# Substitutions in a minibinder against a clam fucolectin-like protein

The target was a fucolectin-1-like protein from the soft-shell clam, Mya arenaria, possibly a single domain of it. The site consisted mainly of β-strands and neighbouring loops, and the binder had 66 residues.

Target sequence: MMYKRMYTLCEIHGNTDANSQTTLNSEALGSVTIFKYKKGSDNLALHKYTQQSSQSAQDPDAVAGLAVDGENTTDYHEANPAPVGTFHCSHTAIDTPGQWWMVDLGDMFLVSSILVWGRDDCCWDERIKGLKAAVSVGVTGMQPCGKQFQGPTSENPFNFTCKPSLIGRFVKIYREDSMPISLCEVEIYS

Starting binder: MAILTIDLEEIFGPIDEDDYFLIIVRNEEGVYVLDTRNSNSAEFKLKSGKTLRMVLEGSILEITKS

Here is the predicted structure of the unmutated complex.
């Protein structure tokens, strides 16, 4: 390979080095999830421009950008000894249909993997279970990536694998019910 | 003392120097992460007072609770 994944469109359909994962269960240790990634791959989402469909009225500082700030703690506001009122995760409004979170990657990329740290200090069924992912060239025309996530808290963080990989600039995490979305970190790899 | 030993090549096939791993242990005591981009090992003190240790050496991942 003459190019790193982030530098070449020649890998649009050739993701033989695509991210993979496994989960093993041990009675003594719990669940063990292992993600494989290529060294030297950059997270395409880091510090990129974000939007969300709505903002939590109770937590106005739980903005969309918190999901791309490089901090993957999944405790909404208590996992790091930060000042009082510091949020680690985004949060959309409660009971609003058509909720989504979106990142603009700033350019066209081949997207293979969307790794999500969901909020897990509470409220998993109401914030995380049921999430879907999509990739698009423009702000519309989203193409689904992976299956709807229905897993328990023990599968946090979880991965949407685009099969085949999708060319796009925008990545959306969304749900079709009226429950909110709360994302602590989203990493995107080609 | 509990030990889990995993050969990552048996799971993922051949592994080279450009591969890294994110290892996540989740149990009733919490969530523990080894990110091999930063280190090949991590150690955590559990609520029970025991120590959870994860070490990746070559393709062999060893997870212990002691």
């Amino acid at each position: 390979m003459m190019y790193k994944r982030m530098y070449t469109l020649c890998e649009i359909h050739g993701n033989t080095d695509a991210n993979s994962q496994t989960t093993l269960n041990s009675e003594a240790l719990g669940s063990v999830t292992i993600f494989k990634y290529k060294k030297g791959s950059d997270n395409l989402a880091l510090h990129k421009y974000t939007q969300q469909s709505s903002q939590s009225a109770q937590d106005p500082d739980a903005v969309a950008g918190l999901a791309v700030d490089g901090e993957n703690t999944t405790d909404y506001h208590e996992a790091n000894p930060a000042p009082v009122g510091t949020f680690h995760c985004s949060h959309t409004a409660i009971d609003t249909p058509g909720q989504w979170w979106m990142v603009d990657l700033g350019d066209m990329f081949l997207v293979s993997s969307i790794l999500v740290w969901g909020r897990d200090d509470c409220c998993w069924d109401e914030r995380i279970k049921g999430l879907k992912a999509a990739v698009s060239v423009g702000v519309t025309g989203m193409q689904p990536c992976g299956k709807q996530f229905q897993g328990p808290t023990s599968e946090n963080p979880f991965n949407f694998t685009c099969k085949p990989s999708l060319i796009g600039r925008f990545v959306k995490i969304y749900r079709e019910d009226s429950m909110p979305i709360s994302l602590c970190e989203v990493e995107i790899y080609s | 003392m509990a030990i889990l030993t995993i050969d990552l090549e048996e799971i993922f096939g051949p592994i080279d120097e450009d591969d890294y791993f994110l290892i996540i242990v989740r149990n009733e005591e919490g969530v523990y992460v080894l990110d091999t981009r930063n280190s090949n090992s991590a150690e955590f003190k559990l609520k029970s007072g025991k120590t959870l240790r994860m070490v990746l050496e070559g393709s062999i991942l060893e997870i212990t609770k002691s």

Nothing was measured in a lab: every structure and every outcome here was computed.

In the starting model, the binder's second strand paired with the target backbone from S31 to Y37. Its first helix lay against target S20, Q21, T22, I34 and K36, while its first and last strands covered target L29. Each step made substitutions in the running best, initially this starting design.

## Step 1: Y20F and L52F

With Y20F and L52F, predicted affinity for the target was maintained. On the second strand, F20 kept the tyrosine's backbone hydrogen bond to target Y37 and its packing against Y37, K38 and K39, suggesting the hydroxyl was dispensable. F52, on the fifth strand, reached target L29 more fully than leucine had, while binder F21 lost contact with target I34. Neither substitution was kept.

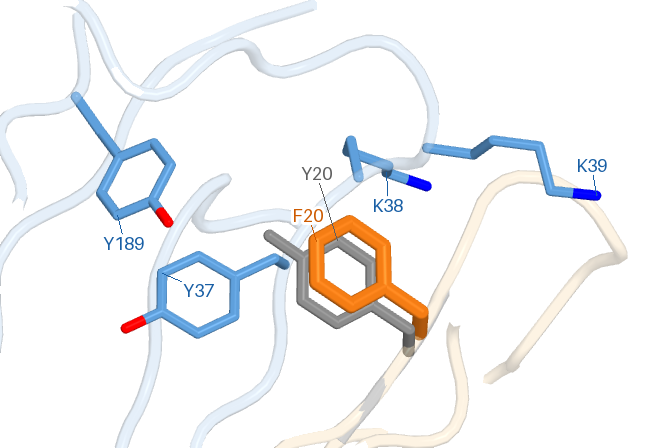
Y20F beside target Y37, K38, K39 and Y189, with the old side chain gray, the new one orange and target residues blue. Here and below, any dashes link polar atoms that lie close in one sampled model; some don't hold up in repeat predictions, and the text doesn't count them.

## Step 2: A2S

Relative to the running best, A2S seemed in the model to favor complex formation, and it was carried forward. Serine added a hydroxyl on the first strand but, like alanine, only grazed target A28 and L29. Elsewhere, binder D19 stopped packing against target K38. These contacts did not explain the gain.

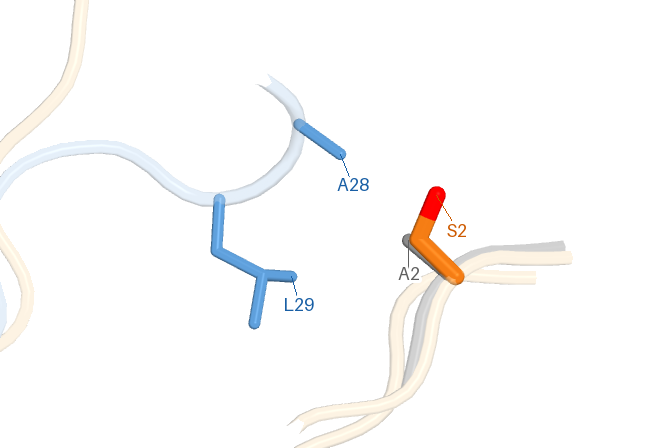
A2S near target A28 and L29, with the old binder laid onto the new pose.

## Step 3: D19V

The binder bearing D19V was predicted to stick far better than the running best, and replaced it. At the start of the second strand, aspartate had packed against target K36 and formed a salt bridge with K38. Valine kept only the packing. Exposed salt bridges often contribute little, and valine may have better suited both the strand conformation and the hydrocarbon stem of K36.

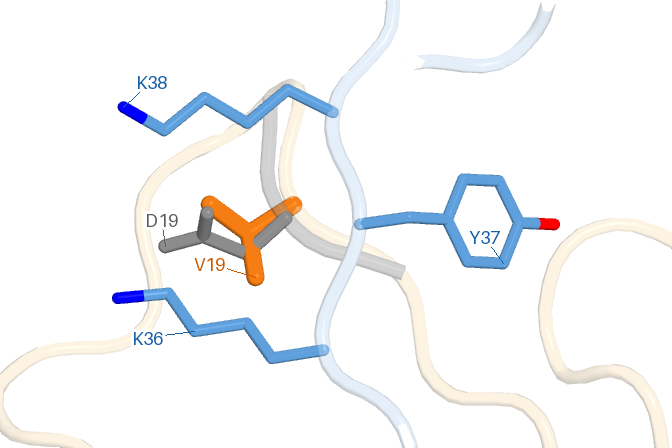
D19V with target K36, Y37 and K38.

## Step 4: D18E

Had D18E been adopted, the target would have been held far more weakly, by prediction. In the loop before the second strand, D18 had made a backbone hydrogen bond with target K39. Glutamate lost it and merely brushed target Y37, K38 and K39. Since the charge was unchanged, the shorter side chain probably mattered for the loop's shape.

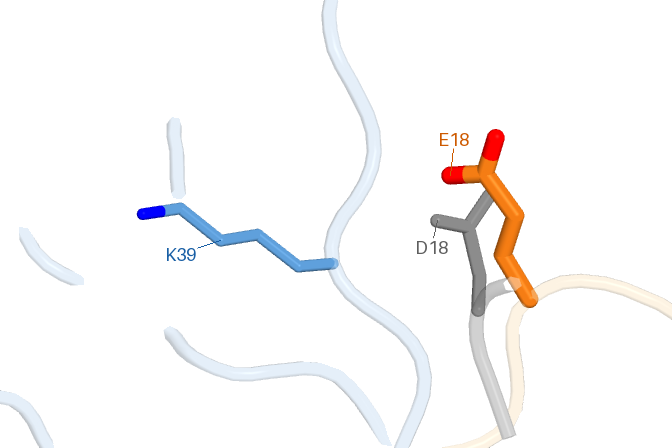
D18E beside target K39.

## Step 5: F12L and F21Y

Per the model, F12L with F21Y probably impaired recognition severely. In the helix, leucine retained most of F12's contacts but lost target N19. On the second strand, Y21 kept target K36 but lost I34, perhaps because a hydroxyl was unwelcome in that hydrophobic setting. This step alone could not apportion the blame, and both were dropped.

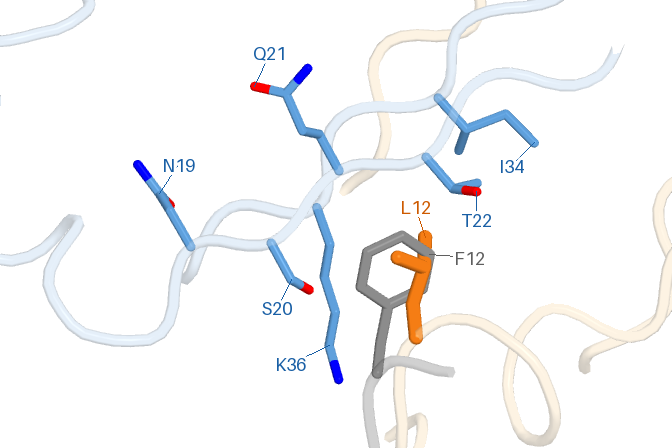
F12L with target N19, S20, Q21, T22, I34 and K36.

## Step 6: F12W and L22R

F12W and L22R came next, and predicted affinity worsened sharply. W12 gained a hydrogen bond to target S20 but lost N19 and the backbone bond to K36. On the second strand, L22 had nestled against target Y7, F35 and I167; arginine kept F35 and reached target E187 and Y189 with a salt bridge and a hydrogen bond. The binder shifted, and the new polar contacts apparently could not offset the lost packing. Neither was kept.

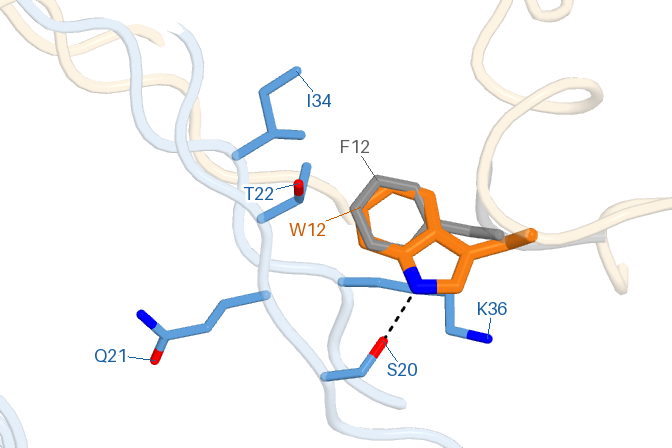
F12W with target S20, Q21, T22, I34 and K36, the old binder laid onto the new pose.

## Step 7: E62T

The E62T variant's computed affinity was essentially unchanged, so the running best stood. Neither side chain at this last-strand position touched the target consistently. Binder L22 and D35 picked up contacts with target Y3, to no evident benefit.

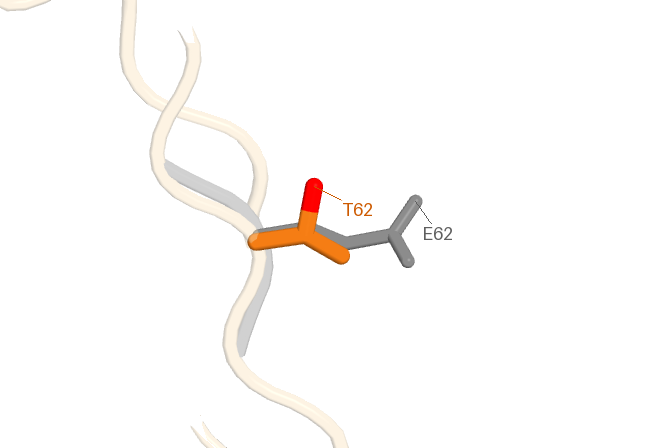
E62T, with no target residue close enough to be drawn.

## Step 8: S2V and F12L

S2V with F12L seemed to leave modelled complex formation unaffected, and was not adopted. V2 lost serine's faint contact with target A28. L12 gave up target N19 and S20 but still covered Q21, T22, I34 and K36. Leucine could therefore serve here, at least alongside V2, which made F21Y the likelier culprit in step 5.

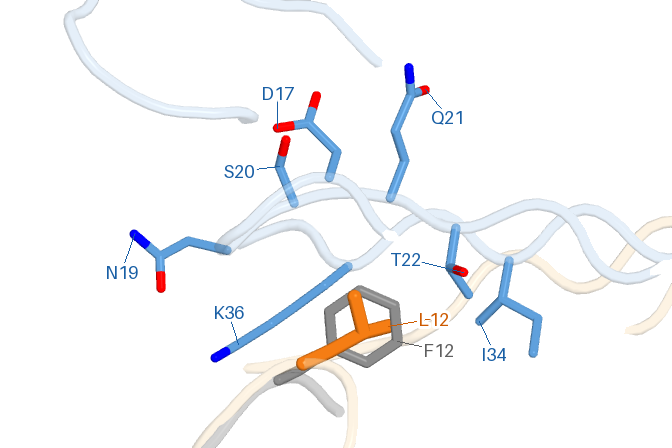
F12L with target N19, S20, Q21, T22, I34 and K36, the old binder laid onto the new pose.

## Step 9: R26Q

The binder bearing R26Q was expected to stick far worse than the running best, and was discarded. Near the end of the second strand, glutamine preserved the backbone bond to target S31 but lost arginine's packing against target L9. The binder moved, and its F12, F21 and L22 each shed a contact. Arginine's length or charge may have helped to seat it.

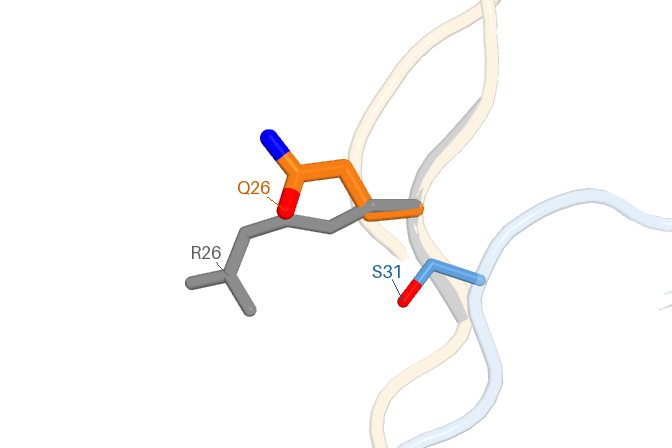
R26Q beside target S31, with the old binder laid onto the new pose.

## Step 10: V31I

Adopting V31I would have meant a much weaker predicted hold on the target, so valine stayed. On the third strand, V31 had made no consistent target contact, and isoleucine only grazed target V137. Yet the binder shifted, losing contacts with target N19, I34 and Y7 while gaining others. The local contacts did not explain so large an effect from one added carbon.

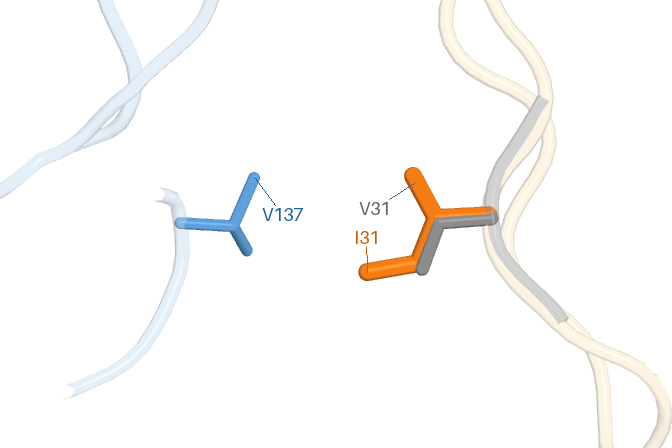
V31I near target V137, with the old binder laid onto the new pose.

## Step 11: L8I and F12I

According to the model, L8I with F12I probably did serious harm to recognition. Both lay in the helix: I8 nearly lost leucine's contact with target I34, and I12 only skimmed target T22 and K36. The binder was displaced. Isoleucine branches next to the backbone, which may have suited the helix and this surface less well than leucine did. The two effects could not be separated, and neither substitution was retained.

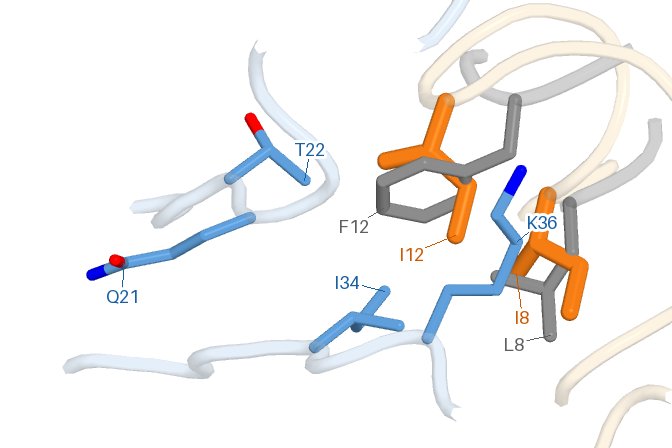
L8I and F12I with target Q21, T22, I34 and K36, the old binder laid onto the new pose.

## Step 12: Y20N and F21L

With Y20N and F21L, computed affinity worsened, and the pair was set aside. N20 kept its contacts with target Y37 but no longer packed against K39, and binder D18 lost its backbone bond to that lysine. L21 touched target K36 but not I34. Removing both rings plausibly left this stretch of the target less well covered.

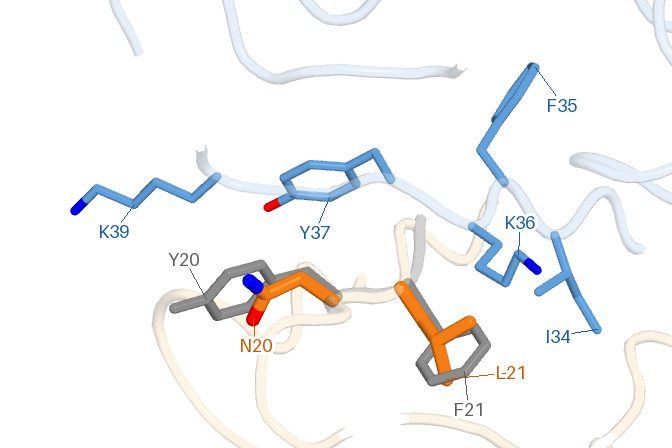
Y20N and F21L with target I34, F35, K36, Y37 and K39.

## Step 13: F21L

The F21L variant's predicted affinity decreased steeply, and it was rejected. Leucine again kept target K36 and lost I34, and this time the binder shifted. Since tyrosine had also lost I34, phenylalanine's size and nonpolar ring both seemed useful, although step 1 had tolerated losing that contact. Why F21L fared worse alone than with Y20N was unclear.

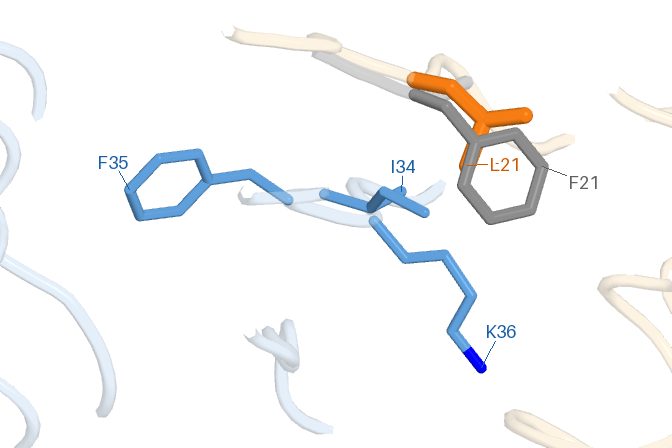
F21L with target I34, F35 and K36, the old binder laid onto the new pose.

## Step 14: D35W

In the model, D35W seemed to strongly disfavor complex formation, and it was dropped. From the third strand, aspartate had hydrogen-bonded to target Y7 and Y37 and packed against Y37. Tryptophan instead lay against target L110, S165 and S190, and the binder shifted. A small acceptor probably suited the two tyrosine hydroxyls better than a bulky ring did.

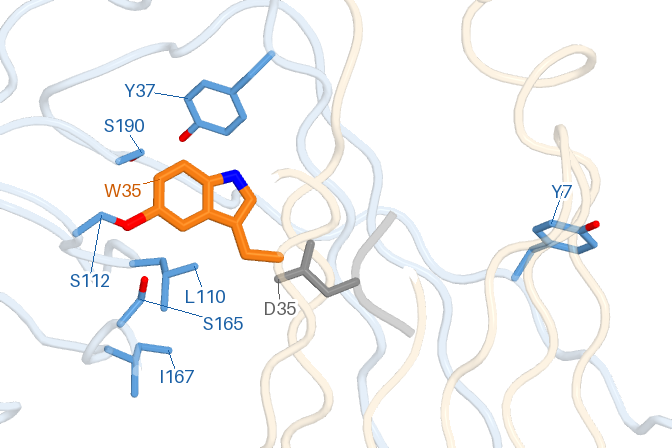
D35W with target Y7, Y37, L110, S165 and S190.

## Step 15: S2D and L22I

The binder bearing S2D and L22I was predicted to stick much worse than the running best, and neither was kept. D2 packed more closely against target A28. I22 retained target F35 but traded Y7 and I167 for Y37 and L110, as the binder moved and its D35 lost the hydrogen bond to Y37. As in step 6, leucine's shape may have mattered, though the new charge at position 2 could also have contributed.

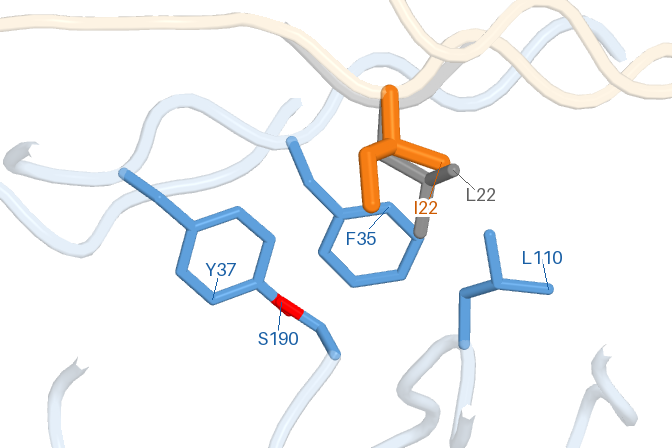
L22I with target F35, Y37, L110 and S190, the old binder laid onto the new pose.

## Step 16: I24F and K50E

With I24F and K50E adopted, the target was predicted to be held more tightly, and both were carried forward. On the second strand, F24 kept the backbone bond to target T33 and the packing against F35, but lost Y7. Binder L22 gained target Y37, while binder V25 and N27 lost their contacts. Position 50, on the fifth strand, made no lasting contact either way. Aromatic packing on F35 or a more negative charge near this lysine-rich site might have helped, but neither was tested alone.

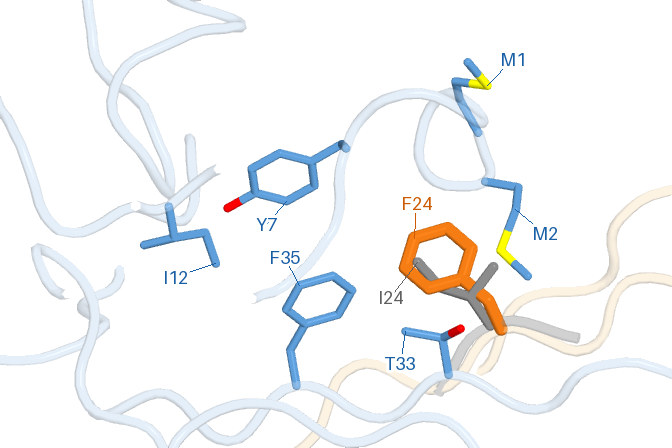
I24F with target M1, M2, Y7, I12, T33 and F35.

## The resulting design

The best design overall carried A2S, D19V, I24F and K50E. Its predicted binding was far better than the starting design's, and its interface was modelled with confidence.

Final binder: MSILTIDLEEIFGPIDEDVYFLIFVRNEEGVYVLDTRNSNSAEFKLKSGETLRMVLEGSILEITKS

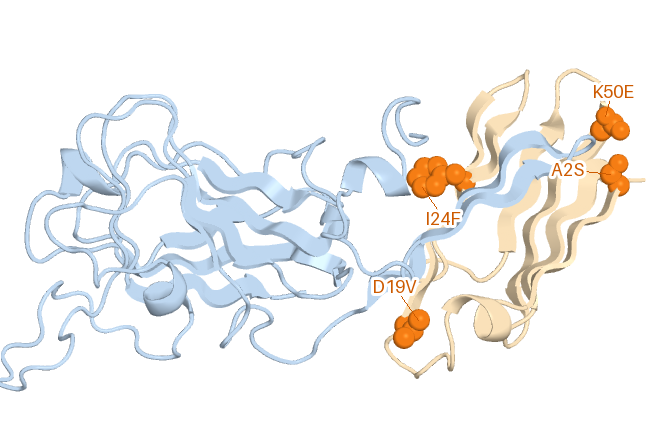
The whole final complex, with the target pale blue, the binder pale orange and side chains that differ from the start as orange spheres.

## What the target wanted

The predictions favored a binder strand paired with target S31, T33, F35 and Y37, extended by D18's backbone bond to target K39. Along that strand, they favored valine at binder position 19 against target K36, an aromatic ring at 20, phenylalanine at 21 over target I34, and arginine at 26. Target F35 was best served by binder L22 and F24, the latter tested only with K50E.

In the helix, the predictions favored leucine at 8 and phenylalanine at 12, where leucine also seemed tolerable. On the third strand, they favored valine at 31 and a small hydrogen-bonding aspartate at 35, facing target Y37. Binder L4 and I63 covered target L29 and V32 but were never varied.

The changes to avoid were lengthening D18, shrinking F21, replacing R26 with glutamine, and enlarging V31 or D35. Tyrosine at 21, tryptophan at 12, isoleucine in the helix and replacements for L22 were also suspect, though each was tried only in a pair. Overall, the predictions favored well-fitted nonpolar side chains along an intact strand pairing over additional salt bridges.